Scientist: The target is a DNA-binding HxlR family transcriptional regulator from Actinokineospora auranticolor, possibly a single domain of it: MEEGTPDRPRYRSETDQVGAAQQLMGVLCPTRDVLGRIGDKWTVLVVTALDCDGTLRFTKLRARVGDISQKVLTQALRNLERDGLVARRVHPTVPVTVEYSLTDLGQSLAQVARVIGDWSCRHIDEIVAARAAYDTRVGDGPAGR

The starting design is a 92-residue minibinder: SKPEKVIKKLKKLKEELKKVKSEKELKEKMKRMFELMKQVESDDAEITQLKEQAEAYVEVGVENAPMKKVIKALQKSIEEFVKLVEKELKNQ

Predicted complex (target, then binder):
Amino acid sequence: MEEGTPDRPRYRSETDQVGAAQQLMGVLCPTRDVLGRIGDKWTVLVVTALDCDGTLRFTKLRARVGDISQKVLTQALRNLERDGLVARRVHPTVPVTVEYSLTDLGQSLAQVARVIGDWSCRHIDEIVAARAAYDTRVGDGPAGR
Amino acid sequence: SKPEKVIKKLKKLKEELKKVKSEKELKEKMKRMFELMKQVESDDAEITQLKEQAEAYVEVGVENAPMKKVIKALQKSIEEFVKLVEKELKNQ
């Protein structure tokens, strides 16, 4: 099916939202497996970097994500490609170029990741304050013995 | 060490590239380059990118480019790979 087909709904009903939540709570729901793979921190960061910067080579992507090993990034890219979220493009130039970009499906996930990121940025100070208050009250941190 | 043996073989391959006269020979050298580079394990992103590039040469063959240009690019890839691996060996 081509990009831009009009068969995707513009509005979601309340029934659709309830149905999706009920499906996620099912133990045998295949969506749980996919959610586990795409809810990983490295997946979110890779998808976000490609959304922000567009098509990138491996070295630029690793630098953009930061603090990720070559092995972890390689595996994340393979998983994302396997799930149809990232495209690996080999360009027969001289020298040959290998680049990574989001597919259309990957772009839709990036929008979800942006919502999560926005929420995190808006609330990070509140979360850190709550964590500090908890650690003071119960002494949970390594130094709180 | 295995990386030192790979570097030695890659330096030899770089010299062999100067004598390549056919596309068949060039494809054989591309495969050999990738096989050698694959043997080096590293967390270095540039080394990884060079290994990906070597694999990509084997995948696409680059048949629409002048052979001399491809040979020069392969020689540069080997030079950079060797330089990076030698740097890693010095830091051990």

Colleague: Every structure and binding outcome here is computed rather than measured.

Scientist: Tell me if A to M at binder position 73 compromises binding.

Colleague: Yes, predicted binding is badly compromised. A73, in helix 4, rests against the target's P95, and with methionine the binder cannot be placed with confidence. The longer side chain may not fit there.

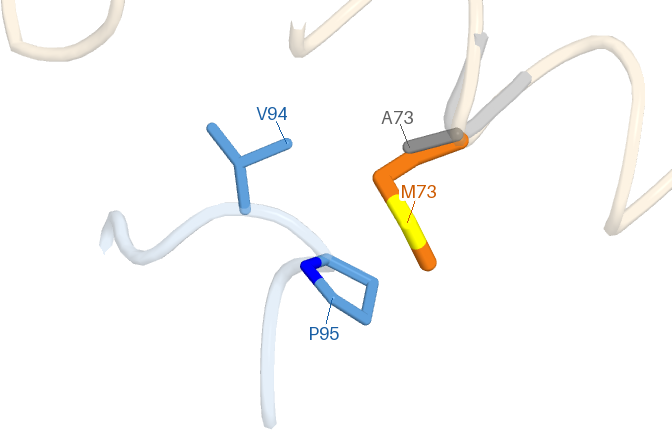
A to M at position 73 near target V94 and P95, on the earlier pose, with the old side chain gray, the new orange and target residues blue. Here and below, any dashes link polar atoms that lie close in one sampled model; the description keeps to bonds found in a majority of the models.

Scientist: Does V to I at position 62 improve recognition of the target?

Colleague: No, predicted recognition worsens. This loop valine grazes the target's P92, T93, V94 and V96, while isoleucine makes no lasting contact. The binder's Q49 also loses its hydrogen bond to the backbone of target T59.

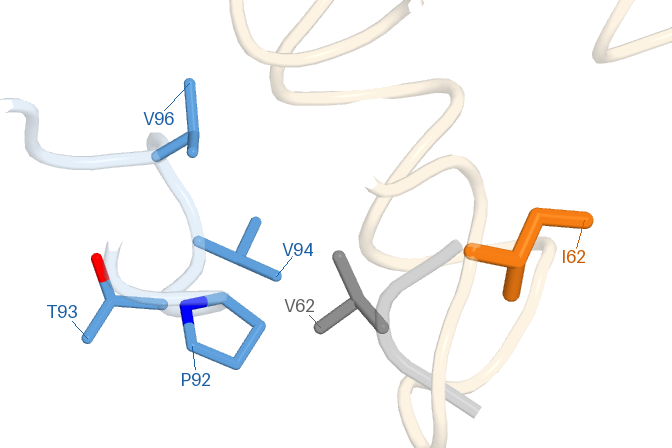
V to I at position 62, with target P92, T93, V94 and V96.

Scientist: Is the variant with Q to E at position 49 an improvement?

Colleague: Yes, a predicted improvement, and it becomes the incumbent. Like glutamine, this helix 3 glutamate lies against target R57 and T59 and hydrogen-bonds to T59. Its negative charge adds a salt bridge with R57, probably the source of the gain.

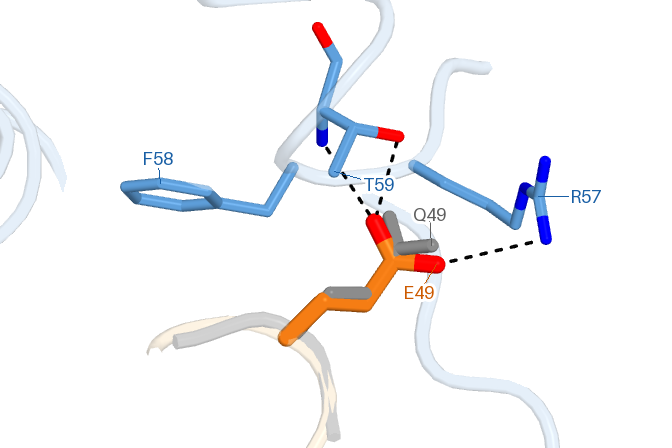
Q to E at position 49, with target R57, F58 and T59.

Scientist: Compared with the incumbent, does D to E at position 44 plus E to R at position 55 improve binding?

Colleague: No, predicted binding declines. Loop position 44 only brushes target R62 either way. In helix 3, the new arginine brings positive charge near target R78 and R88, so repulsion is plausible, though neither swap is tested alone.

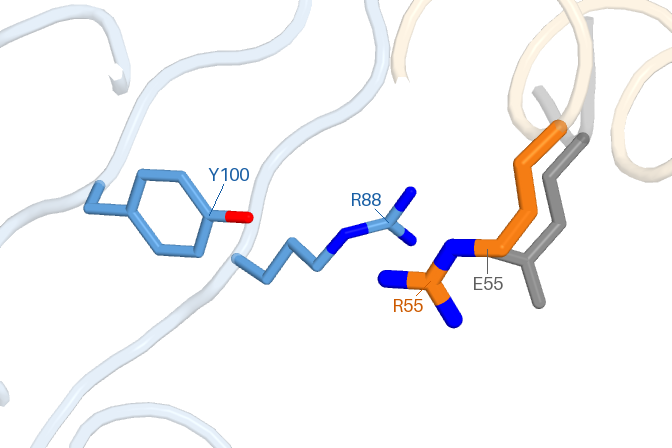
E to R at position 55, with target R88 and Y100.

Scientist: I'm worried D to R at position 43 might wreck binding. Should I be?

Colleague: Yes, binding is predicted to worsen greatly. This loop aspartate forms a salt bridge and a backbone hydrogen bond with target R62, touches S69 and hydrogen-bonds to the backbone of Q70. Arginine merely skims R62 and Q70, its charge presumably unwelcome beside another arginine.

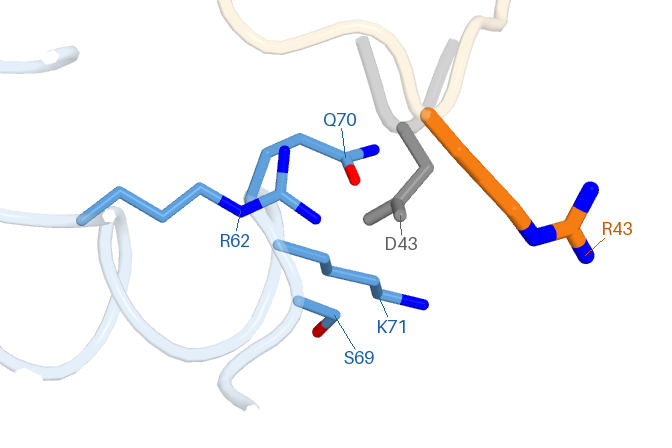
D to R at position 43, with target R62, S69, Q70 and K71.

Scientist: Estimate whether D to E at position 43 improves, impairs or maintains binding.

Colleague: It is expected to impair it. Glutamate keeps the hydrogen bonds to target R62 and Q70 but loses the salt bridge and the S69 contact. Charge alone seems insufficient, with aspartate's shorter reach fitting better.

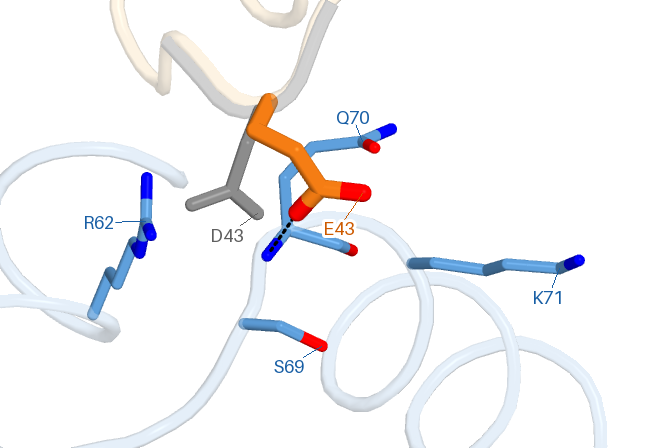
D to E at position 43, with target R62, S69, Q70 and K71.

Scientist: Tell me if D to K at position 43 compromises binding.

Colleague: Yes, severely, in the prediction. No reliable bound arrangement emerges. Lysine puts a positive charge where aspartate pairs with target R62, which likely removes an anchor.

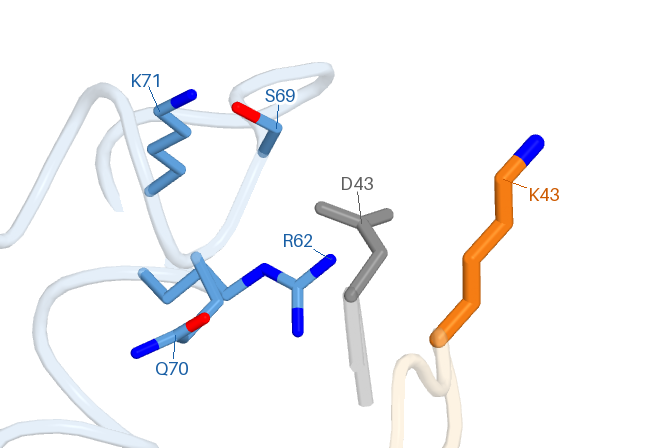
D to K at position 43, with target R62, S69, Q70 and K71.

Scientist: Does Q to D at position 53, with E to K at position 63, confer better recognition?

Colleague: Yes, predicted recognition improves, and both swaps join the incumbent. Position 53, in helix 3, trades packing and a hydrogen bond with target V96 for a salt bridge with R57. Loop position 63 has no stable contact before or after. The new charge pair may help, but the swaps' effects cannot be separated.

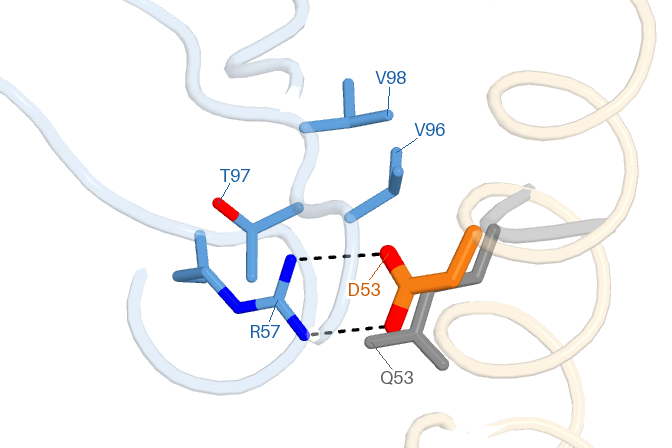
Q to D at position 53, with target R57, V96, T97 and V98.

Scientist: Does the variant with E to Y at position 46 and T to S at position 48 represent an improvement?

Colleague: No, a large predicted regression. Both sit in helix 3. Position 46 still meets target T59, and position 48 still meets target F58 and Q70, even adding a hydrogen bond to Q70. The contacts don't explain the drop.

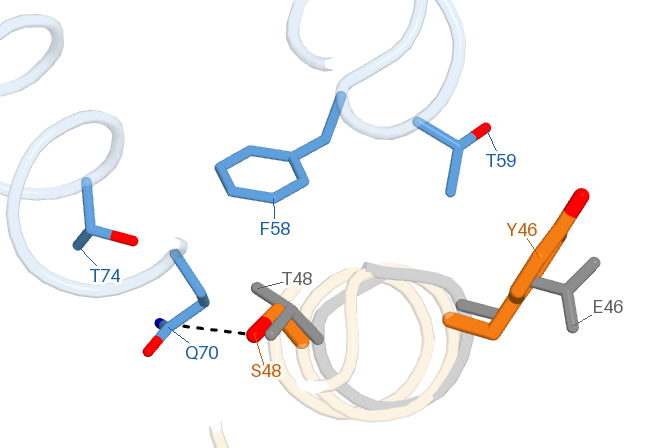
E to Y at position 46 and T to S at position 48, with target F58, T59, Q70 and T74.

Scientist: Against the incumbent, does D to Y at position 44 bind better?

Colleague: No, modelled binding declines sharply. Either residue only grazes target R62, but the binder's neighbouring D43 loses its salt bridge to R62 and its hold on target S69 and Q70. The bulky ring may disturb the loop that positions D43.

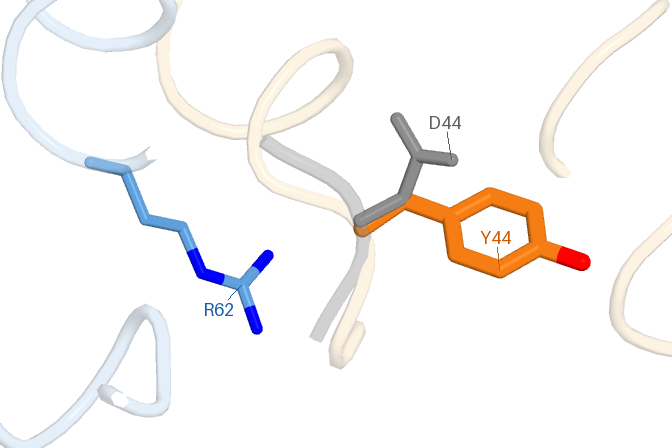
D to Y at position 44, with target R62.

Scientist: Should I worry that D to E at position 53 might wreck binding?

Colleague: No, it seems to leave predicted binding alone, and the incumbent stays. Glutamate keeps the salt bridge with target R57 and touches V96. This site apparently accepts either acid, unlike position 43.

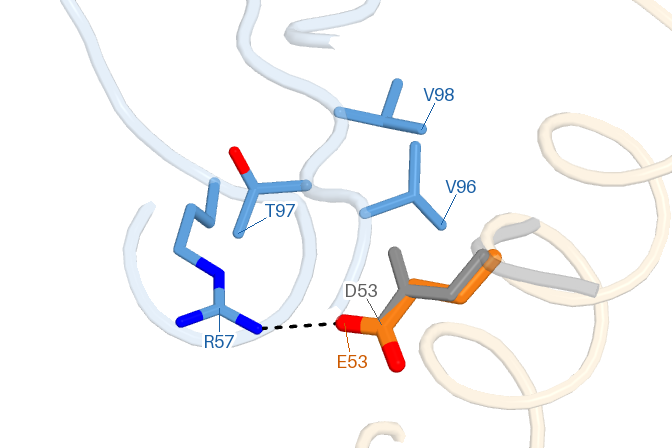
D to E at position 53, with target R57, V96, T97 and V98.

Scientist: Estimate whether D to W at position 43 improves, impairs or maintains binding.

Colleague: It is predicted to impair it greatly. Tryptophan leans on target K71 but gives up aspartate's contacts with R62, S69 and Q70. Bulk appears a poor substitute for that polar network.

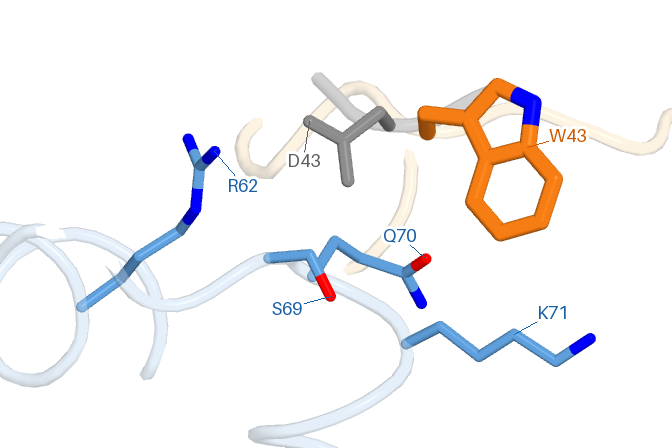
D to W at position 43, with target R62, S69, Q70 and K71.

Scientist: Tell me if A to G at position 56, plus A to S at position 73, compromises binding.

Colleague: It doesn't; predicted binding strengthens, and this becomes the incumbent. In helix 3, A56 sits against target V90, whereas glycine just brushes V90 and V96. Serine keeps the contact with target P95, and the binder's E52 gains one with target V98. Glycine may let the helix settle closer, but neither swap is isolated.

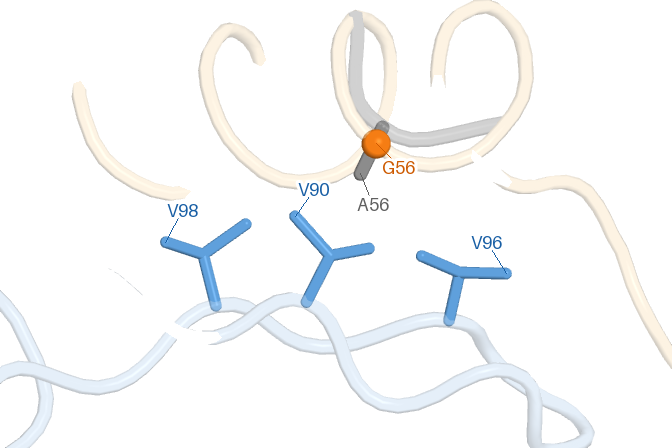
A to G at position 56, with target V90, V96 and V98.

Scientist: Do S to E at position 77 and E to D at position 88 improve recognition?

Colleague: No, predicted recognition is about the same, so neither is kept. Both helix 4 positions start without a stable target contact. E77 now grazes target P95 as the binder's S73 loses it, and position 88 stays uninvolved.

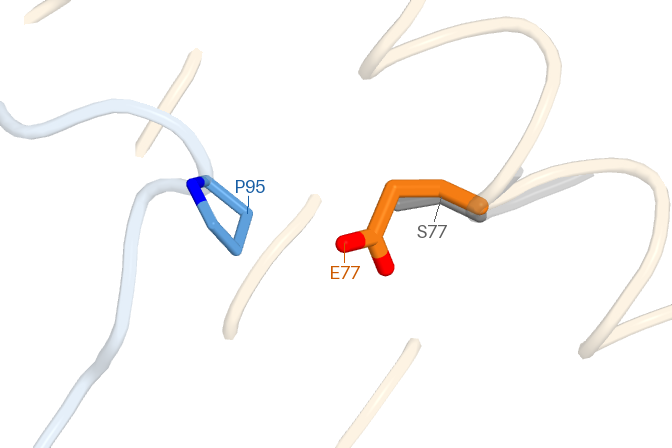
S to E at position 77, with target P95.

Scientist: Is the variant with E to Y at position 59 and V to F at position 60 an improvement?

Colleague: No, a large computed regression. In helix 3, tyrosine forfeits the salt bridge with target R88. Valine nestles against target V90 and P92, while phenylalanine only skims E81, R88 and V90. Either loss could matter.

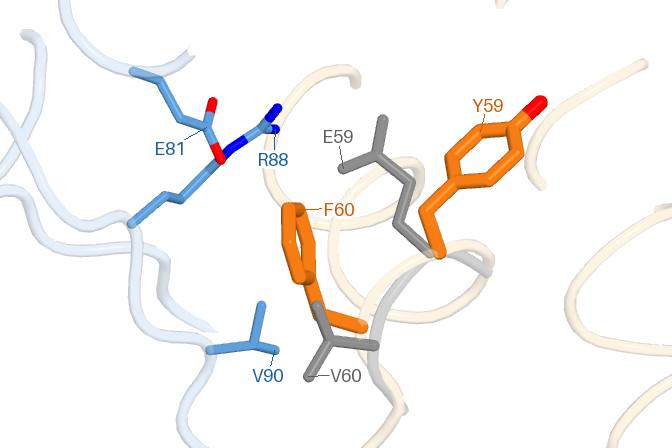
E to Y at position 59 and V to F at position 60, with target E81, R88 and V90 and the old binder laid onto the new pose.

Scientist: Relative to the incumbent, does D to R at position 53 improve binding?

Colleague: No, predicted binding falls steeply. In the incumbent, D53 pairs with target R57, touches V96 and hydrogen-bonds to the backbone of V98. Arginine only rests against target P95 and V96, and R57 probably repels it.

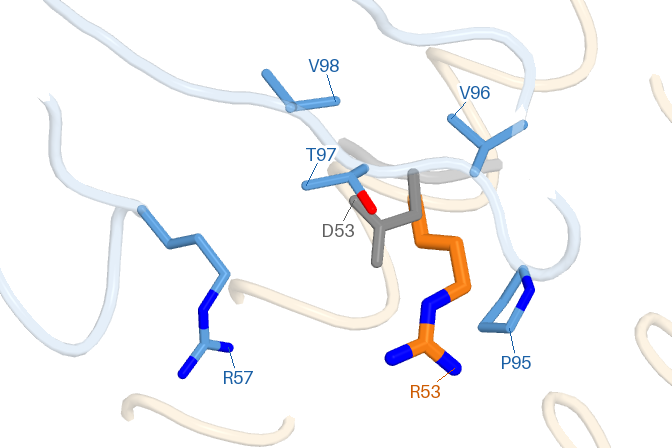
D to R at position 53, with target R57, P95, V96 and V98.

Scientist: I'm worried about G to E at position 56. Should I be?

Colleague: Yes, binding is predicted to be far worse. Glycine lies lightly against target V90 and V96, and glutamate leaves no trustworthy model of the complex. A long, charged side chain probably fits poorly against those valines.

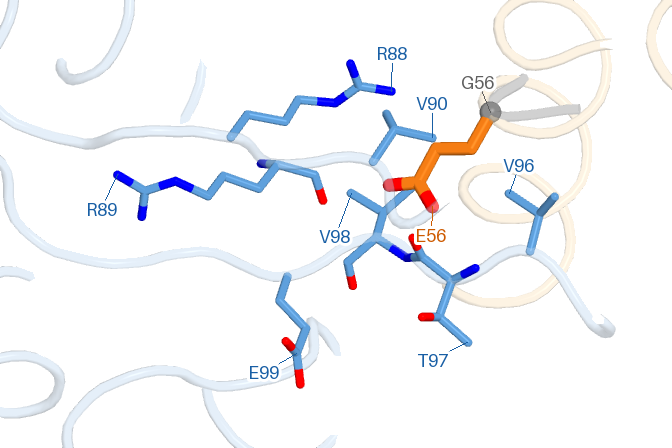
G to E at position 56 on the earlier pose, with target residues including V90, V96 and V98.

Scientist: Estimate the effect of E to D at position 49 together with V to S at position 60.

Colleague: They are expected to impair binding. Aspartate keeps glutamate's contacts with target R57, F58 and T59, but serine hardly reaches target V90 and P92. Lost hydrophobic packing is a plausible cause, though contacts shift elsewhere too and the swaps come as a pair.

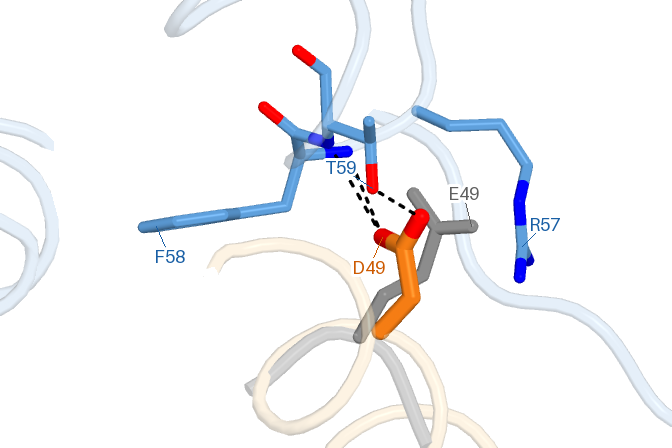
E to D at position 49, with target R57, F58 and T59.

Scientist: Tell me if K to E at position 12, with S to E at position 77, compromises binding.

Colleague: No, predicted binding is intact but no better, so the incumbent stands. Position 12, in helix 1, makes no lasting target contact either way. E77 again brushes target P95 while the binder's S73 lets go of it.

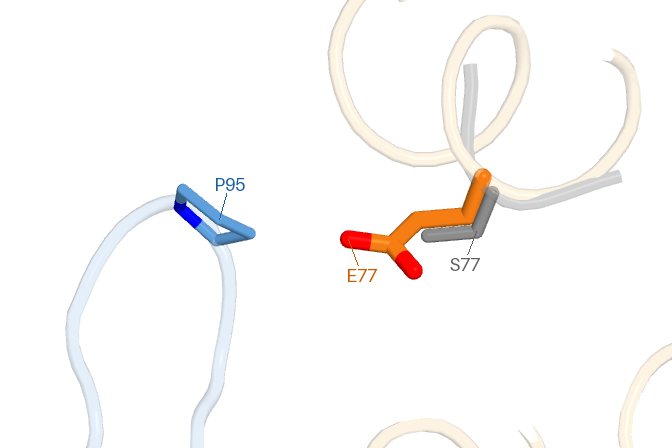
S to E at position 77, with target P95.

Scientist: Which design comes out best overall?

Colleague: The incumbent, carrying E49, D53, G56, K63 and S73, is predicted to bind far better than the start: SKPEKVIKKLKKLKEELKKVKSEKELKEKMKRMFELMKQVESDDAEITELKEDAEGYVEVGVKNAPMKKVIKSLQKSIEEFVKLVEKELKNQ

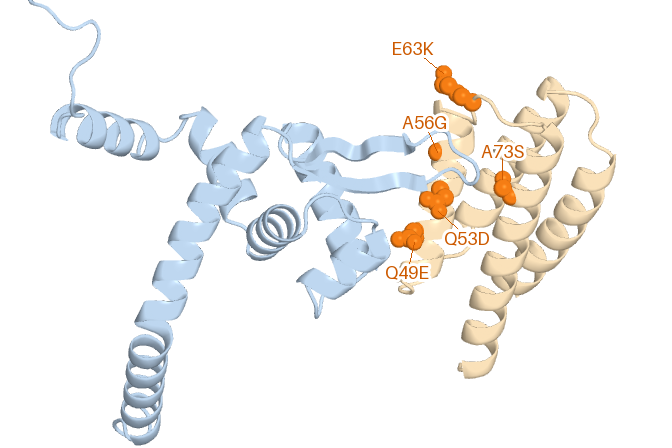
The final complex, with the target pale blue, the binder pale orange and side chains that differ from the start as orange spheres.

Scientist: What does this target want from a binder?

Colleague: The predictions favor acidic side chains facing its arginines, mostly from helix 3 and the loop before it. Binder D43 pairs with target R62, and every replacement tried does worse, even glutamate. Binder E49 and either acid at position 53 pair with target R57, while binder E55 and E59 pair with target R88. Between these anchors, binder T48 and E52 lie against target F58, and E52 hydrogen-bonds to target Y100.

They also favor modest side chains along the target's stretch from V90 to V96: glycine at binder position 56, valine at 60 and 62, and a small residue such as serine at 73. They argue against positive charge at 43, 53 and possibly 55, aromatic rings at 43 and 44, and long side chains at 56 and 73.